# Reading the interface of a minibinder for a STAS/SEC14 protein

The surface covered by the binder was a largely hydrophobic stretch of helices, loops and strands, interrupted by a few charged side chains. It belonged to a STAS/SEC14 domain-containing protein from Photobacterium. All structures and binding effects described here came from computation, and none was checked by experiment.

Target sequence: MLTMINLDIENAVAFSIDSKVTEDDMKRILLDAQAKTELHGKVVIFEQIENFDGIEFSALLEEVRYLFHAGISHVAKVAVVADKKWIEKIVKVEDKLFRKIDIKFFLPEEKDQAITFLKQQ

Starting binder sequence: SKWAFAYVPLHDIILFVIHKVEKNPKKKKVLKLGKEVIEAIEEAVDLIDNDASDKDIRKAILKVLKIAEKLNNQ

Computed backbone of the complex, before any changes:
Amino acid sequence: MLTMINLDIENAVAFSIDSKVTEDDMKRILLDAQAKTELHGKVVIFEQIENFDGIEFSALLEEVRYLFHAGISHVAKVAVVADKKWIEKIVKVEDKLFRKIDIKFFLPEEKDQAITFLKQQ
Amino acid sequence: SKWAFAYVPLHDIILFVIHKVEKNPKKKKVLKLGKEVIEAIEEAVDLIDNDASDKDIRKAILKVLKIAEKLNNQ
Repeated sequence: MLTMINLDIENAVAFSIDSKVTEDDMKRILLDAQAKTELHGKVVIFEQIENFDGIEFSALLEEVRYLFHAGISHVAKVAVVADKKWIEKIVKVEDKLFRKIDIKFFLPEEKDQAITFLKQQ
Repeated sequence: SKWAFAYVPLHDIILFVIHKVEKNPKKKKVLKLGKEVIEAIEEAVDLIDNDASDKDIRKAILKVLKIAEKLNNQ
């Protein structure tokens, strides 16, 4: 189940993953991202992973399609909040690979630091 | 280029692979393709460490997604 989160950040697309991510879940995220891009020009992403029980491949494709066509130049920062060390290692690789986006990993207890990071320019 | 700096959440792809393998632990094709996705990601990382062009990095990411699609079809 994917839950949309309300951060105190006007241009944030924020959500928590607690089980399976479906194509419809991803479409909800991307509709919010589109609306906030139209209103603010740039978005920041807050992705919290509490429990993971799979993701539909069509959801991955929707995410990639968005980032390729509309989102790449409009995504400024990504915060990934999780309690798994291997995710931290992969996020560091993502930050190196995707040089135009500032991507950082945070532990669940570091949520305030993640919010601060997303507010920075 | 539209593809040069596309963000692809590699951790989501890895989560997809782990879950697919866990759900299909005895399917030989699933295990093989899962390994190939991980190897393709490692290849993309190696390209960065070797100062590869944006074009080569983009090609490596597309390879990851193509293999992930094959895995999905199993």

The 74-residue binder made most of its contacts through helix 1, with support from helices 2 and 3. In each round, a script introduced mutations into the best binder so far, called the baseline.

## Helix 1 and its flanking contacts

Round 1 tried I18Y+N72M. Binder Ile18 had rested against target Trp86, and Asn72 against target Phe57. The modelled interface improved greatly, and both mutations entered the baseline. Tyr18 reached Ile90 as well as Trp86, Met72 stayed on Phe57, and a shift in pose brought binder Phe5 against target Leu30 and Tyr66. Better coverage of hydrophobic surface was a plausible reason, though neither mutation could be credited alone.

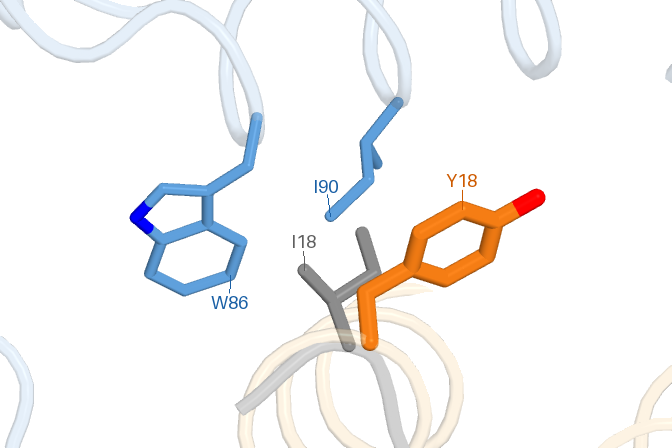
I18Y beside target Trp86 and Ile90, with the old binder laid onto the new pose, the old side chain gray, the new one orange and target residues blue. Each close-up shows one of several predicted models, with close polar atoms joined by dashes; the discussion ignores those that don't recur across predictions.

In round 2, L10K+L65I replaced leucines that touched target Phe98 and target Phe57 and Val64, respectively. Predicted binding was sharply reduced. No reliable pose emerged, so new contacts could not be read. A charge beside an aromatic ring, or a β-branched side chain in helix 3, may have fitted badly.

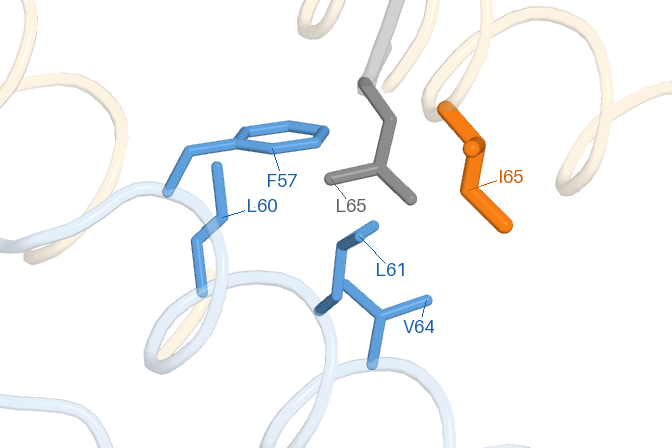
L65I with target Phe57, Leu60, Leu61 and Val64.

Round 3 introduced A4S+K63N. Binder Ala4 had only grazed target Ser73 and Ile101, while Lys63 had no consistent partner. The pair was predicted to be beneficial and was carried forward. Ser4 formed a hydrogen bond to the backbone of target Val75, whereas Asn63 stayed off the interface. That suggested a role for the hydroxyl, without isolating it.

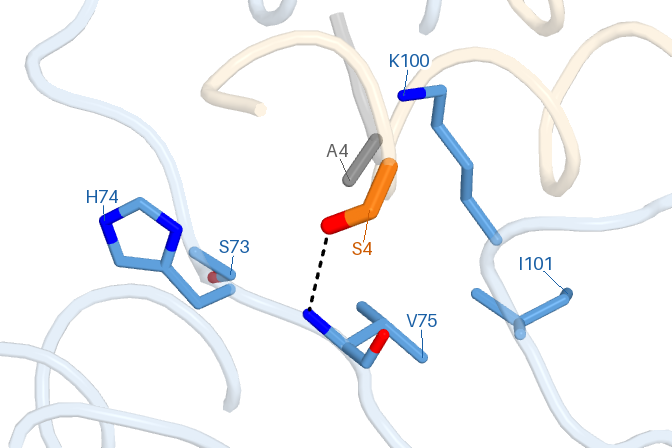
A4S near target Ser73, His74 and Val75.

Round 4 brought K2E+V8I. Binder Lys2 had brushed target Ile72 and His74, and Val8 had sat against target Ile45 and Val75. The result was a far poorer predicted binder. Ile8 met Phe68 and Phe98 instead, and Glu2 only skimmed Ile72. Losing valine's seat may have mattered, but so may the charge reversal.

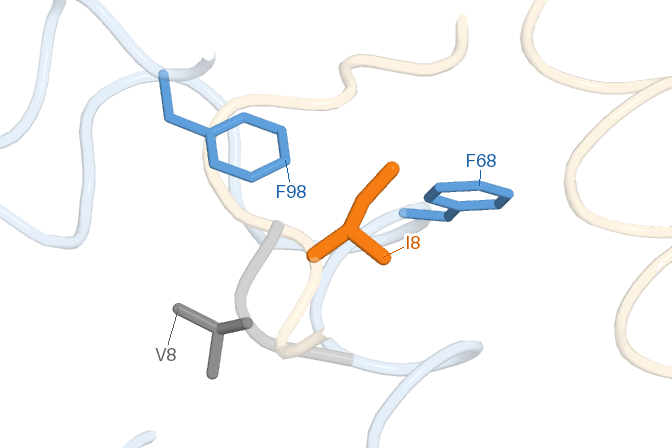
V8I with target Phe68 and Phe98, the old binder laid onto the new pose.

Round 5 tested Y7V+L62V. Binder Tyr7 had touched target Phe98, Lys100 and Ile101 and hydrogen-bonded to the Lys100 backbone, while Leu62 lay against target Phe68. Predicted binding was essentially unchanged, so the baseline stood. Val7 contacted Val75, Phe98 and Ile101, and Val62 kept Phe68. Nonpolar contact apparently sufficed without tyrosine's hydrogen bond.

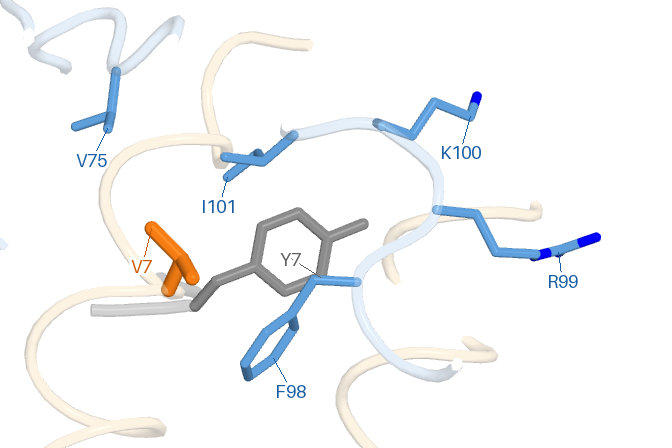
Y7V among target Val75, Phe98, Lys100 and Ile101.

In round 6, F5K+Y18N replaced two aromatic residues. Binder Phe5 had nestled among target Leu30, Tyr66, Leu67, Ile72, Ser73 and Val75, and Tyr18 had covered Trp86 and Ile90. The modelled interface deteriorated severely. Both replacements made only glancing contact, and the pose moved. These polar side chains probably could not fill the hydrophobic space the rings had occupied.

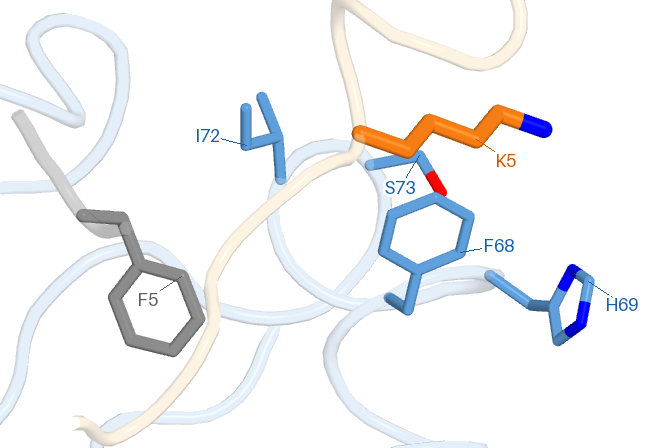
F5K near target Phe68, Ile72 and Ser73, the old binder laid onto the new pose.

## The target's strands and acidic residues

Round 7 made L15M+K23H. Binder Leu15 had contacted target Phe52 and Trp86, and Lys23 had just reached target Asp53. The pair was predicted to be neutral and was not kept. Met15 held leucine's partners and added Ile49 and Ile87, while His23 found no lasting contact. Leucine, it seemed, already served this pocket well enough.

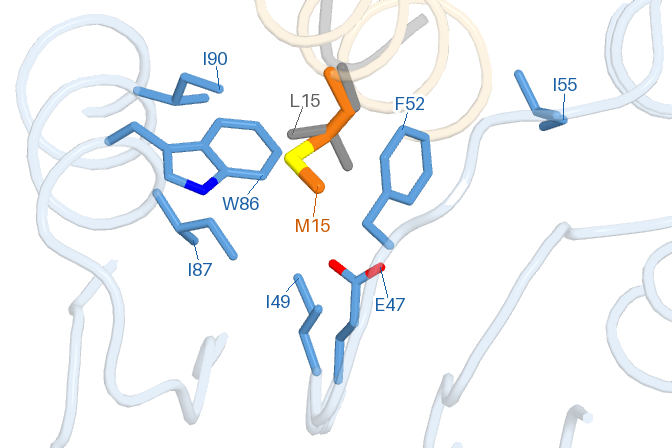
L15M among target Ile49, Phe52, Trp86 and Ile87.

Round 8 combined P9H+K23N. Binder Pro9 had leaned on target Glu63, with Lys23 again at the fringe of Asp53. Predicted binding stayed about level, and the baseline remained. His9 hydrogen-bonded to Glu63 and touched Leu60 and Val64, while Asn23 had no steady partner. The contacts did not explain why these additions brought no gain.

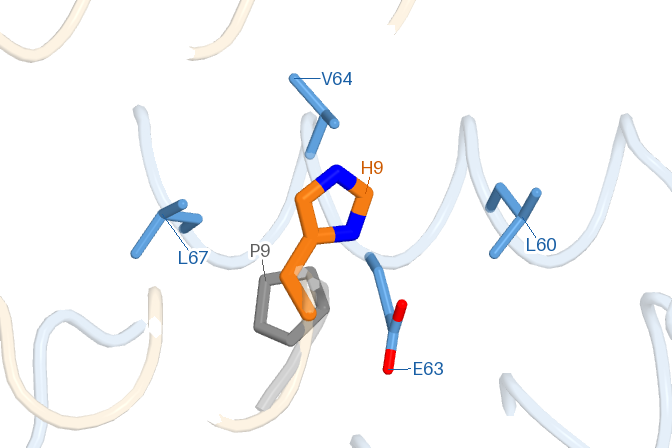
P9H with target Leu60, Glu63 and Val64.

For round 9, the mutations were H11L+M72H. Binder His11 had hydrogen-bonded to target Glu47 and Glu94, and Met72 had touched target Phe57. This variant was expected to be a weaker binder. Leu11 contacted Glu94, Phe98 and Ile103 but could make neither hydrogen bond, and His72 remained by Phe57. Depriving the carboxylates of a partner was a likely cost, possibly alongside the more polar residue at 72.

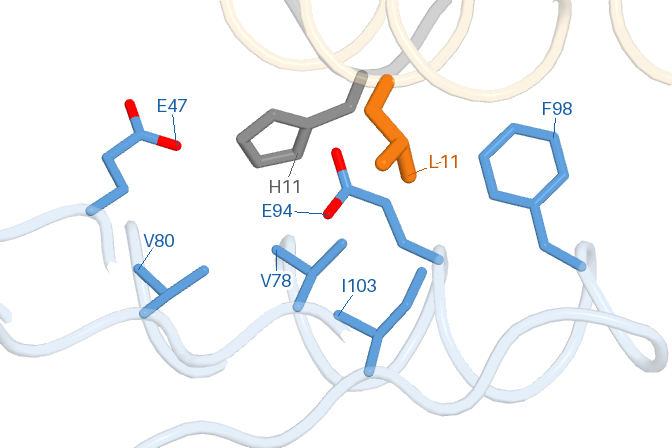
H11L near target Glu47, Glu94, Phe98 and Ile103.

Round 10 tried V8M+L62A, where binder Val8 had touched target Ile45 and Val75, and Leu62 target Phe68. The modelled interface was about as good as before, and neither mutation was retained. Met8 kept Ile45 and reached Phe15, while Ala62 lost contact. Flexible methionine may have suited a site that Ile8 had left, and Leu62 looked dispensable.

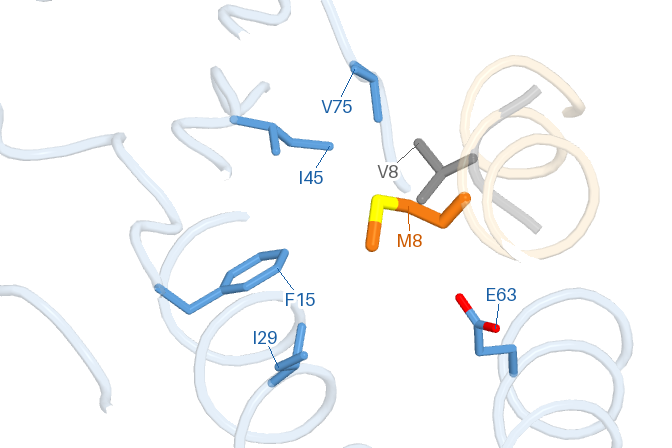
V8M with target Phe15, Ile45 and Val75.

## The Phe57 region and the Lys100 loop

Round 11 introduced H19K+E69L. Binder His19 had lain along target Phe52, Asp53 and Gly54, and Glu69 against target Phe57. The pair was predicted to be strongly deleterious. Lys19 gained a salt bridge with Asp53, but Leu69 only grazed Phe57 and Leu61. The pose shifted, and binder Ser4 lost its hydrogen bond. The salt bridge evidently did not compensate, though either mutation could have caused the shift.

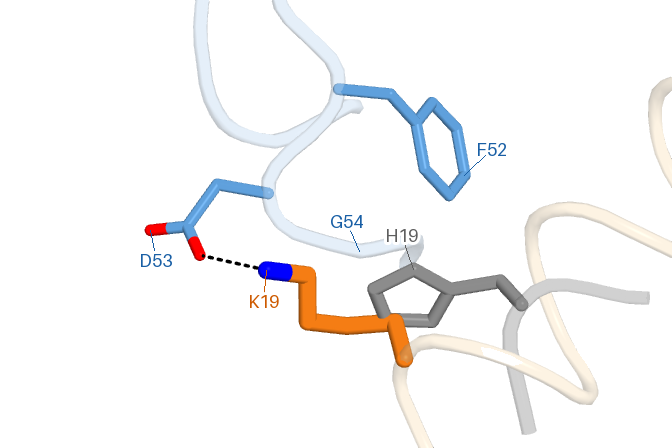
H19K beside target Phe52, Asp53 and Gly54.

In round 12 came Y7R+I48V. Binder Tyr7 had sat among target Phe98, Lys100 and Ile101, and Ile48 had brushed Lys100. Predicted binding was reduced. Arg7 formed a salt bridge with target Asp102 but approached the like-charged Arg99, and Val48 lost touch. Since valine had been tolerated at 7, repulsion and lost nonpolar contact were likelier causes than the missing ring.

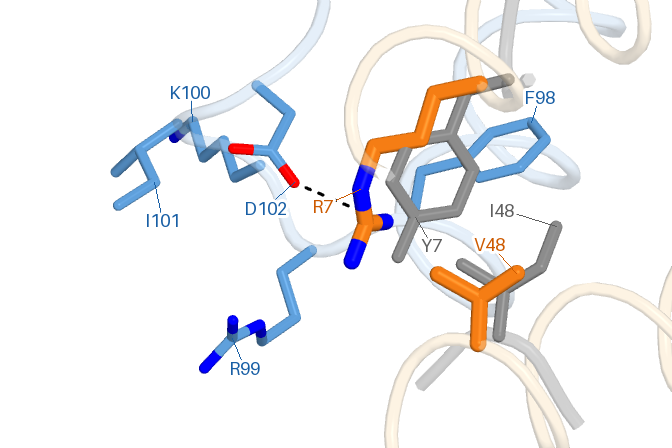
Y7R+I48V with target Phe98, Arg99, Lys100, Ile101 and Asp102.

Round 13 tested F16M+M72D. Binder Phe16 had touched target Leu60, and Met72 target Phe57. The design was expected to be a much weaker binder. Met16 contacted Ile55 instead, Asp72 stayed beside Phe57, and the pose shifted. A carboxylate is a poor match for an aromatic face, although losing the ring at 16 could also have been responsible.

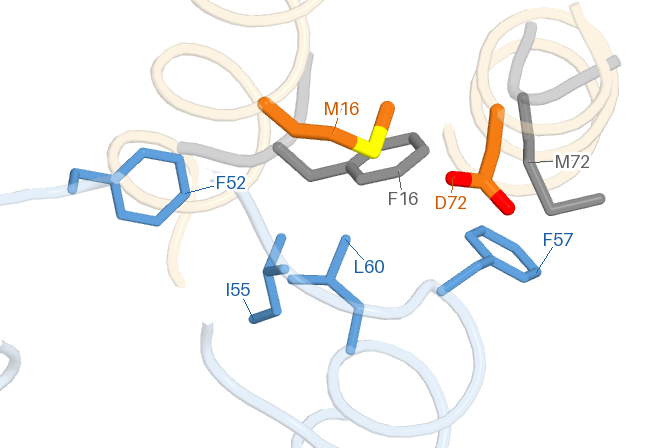
F16M+M72D with target Phe52, Ile55, Phe57 and Leu60.

## The loop around Val75

Round 14 paired S4N+Y18F. Binder Ser4 had bonded to the backbone of target Val75, and Tyr18 had covered Trp86 and Ile90. Predicted binding hardly changed, leaving the baseline in place. Asn4 preserved the hydrogen bond and touched His74 and Ile101, while Phe18 kept both of tyrosine's partners. The hydroxyl at 18 therefore seemed unnecessary.

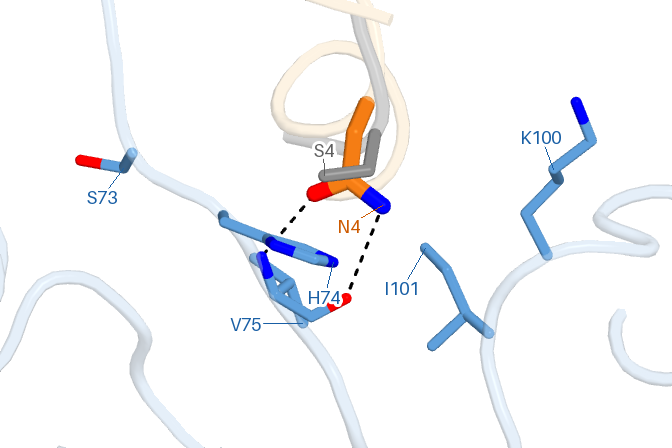
S4N near target His74, Val75 and Ile101.

Round 15 made S4D+P9V, replacing the same serine and the proline beside target Glu63. These mutations were predicted to be neutral and were not adopted. Asp4 touched target Val75 and Ile101 without the hydrogen bond, and Val9 contacted Glu63 and Leu67. Either that bond was not essential, or other contacts made up for it.

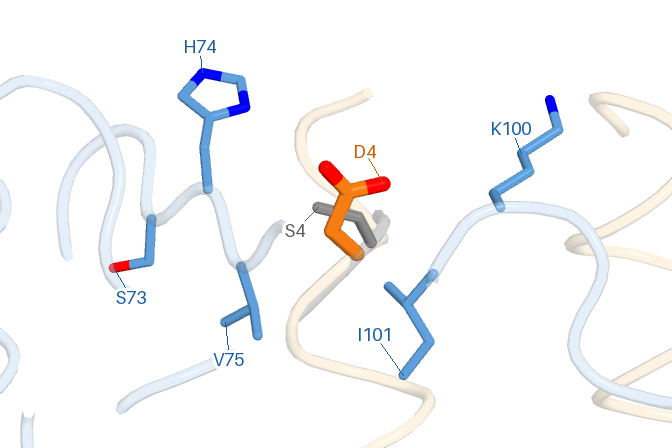
S4D near target Val75 and Ile101.

## Binder carboxylates and their neighbours

Round 16 brought D51E+E69L. Binder Asp51 had formed a salt bridge with target Lys100, and Glu69 had rested on target Phe57. Predicted binding fell steeply, and no trustworthy pose was found. E69L had now appeared in two heavy losses, which cast suspicion on it, though it was never tested alone.

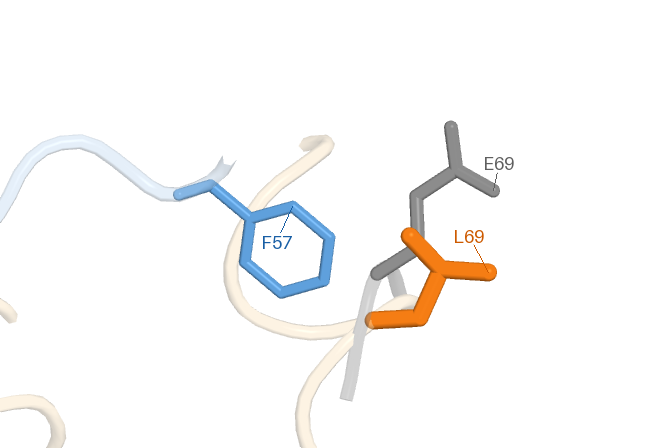
E69L beside target Phe57.

Round 17 tried D12E+E69D. Binder Asp12 had touched target Ile55 and Glu63, close to the negative charges of both Glu47 and Glu63, while Glu69 met Phe57. The modelled interface deteriorated greatly. Glu12 stayed near the acids but lost Ile55, Asp69 still touched Phe57, and the pose moved. Both charges were conserved, so side-chain length probably mattered at one or both sites.

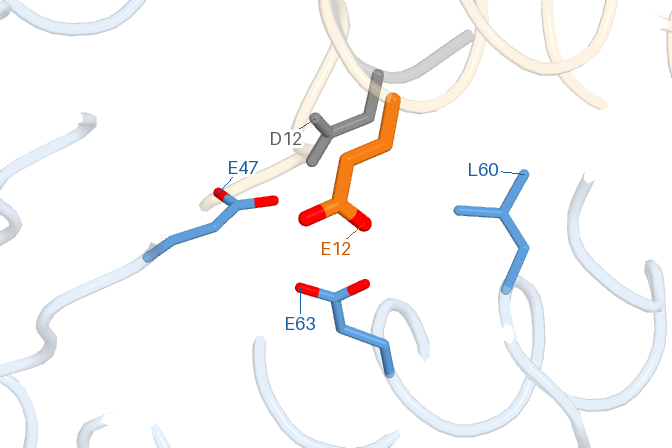
D12E near target Glu47, Leu60 and Glu63, the old binder laid onto the new pose.

In round 18, D12L+L15I changed that same aspartate and the binder leucine lying against target Phe52 and Trp86. This was a much poorer predicted binder. Leu12 kept Ile55 and removed the like-charge pairing, while Ile15 kept both aromatics and added Ile90. The contacts looked reasonable and did not account for the loss.

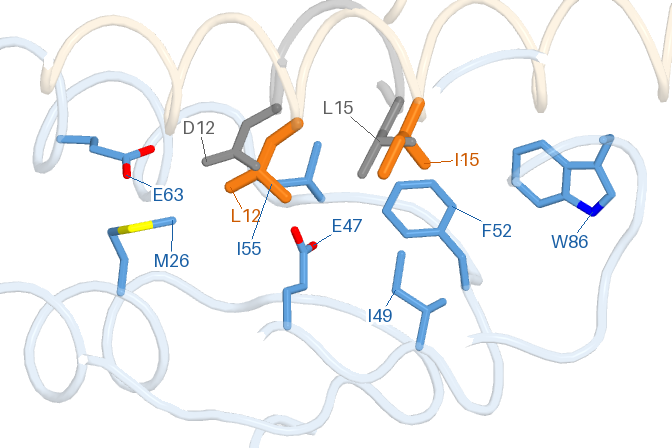
D12L+L15I with target Glu47, Phe52, Ile55, Glu63 and Trp86.

## The whole interface

The best design was the baseline from round 3, carrying A4S+I18Y+K63N+N72M. It had a confidently modelled interface and was a far better predicted binder than the start.

Final binder sequence: SKWSFAYVPLHDIILFVYHKVEKNPKKKKVLKLGKEVIEAIEEAVDLIDNDASDKDIRKAILNVLKIAEKLMNQ

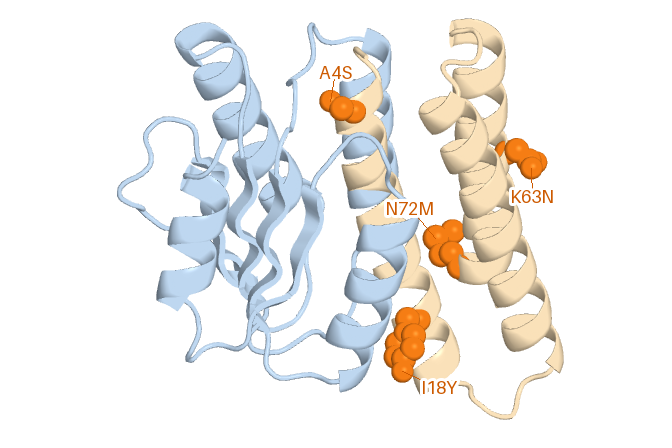
The final complex, with the target pale blue, the binder pale orange and side chains that differ from the start as orange spheres.

The predictions favored a largely nonpolar helix 1, although paired mutations left individual contributions uncertain. Binder Phe5 filled the target pocket around Leu30 and Tyr66, Phe16 met Leu60, and tyrosine or phenylalanine at 18 covered Trp86 and Ile90. Position 7 accepted tyrosine or valine, position 8 valine or methionine, and position 15 leucine or methionine. Among polar residues, they favored His11 between target Glu47 and Glu94, and serine, asparagine or aspartate at 4 beside Val75. On helix 3, they favored keeping Leu65, Glu69 and Met72 against target Phe57. Binder positions 9, 23 and 62 were forgiving.

The predictions argued against lysine at 5 or 10, arginine at 7, asparagine at 18, and histidine or aspartate at 72, all places with hydrophobic target neighbours. They also counselled caution with isoleucine at 8, 15 or 65, and with replacing Asp12 or Glu69, since every variant that did so lost heavily in predicted binding, however awkward those acids looked.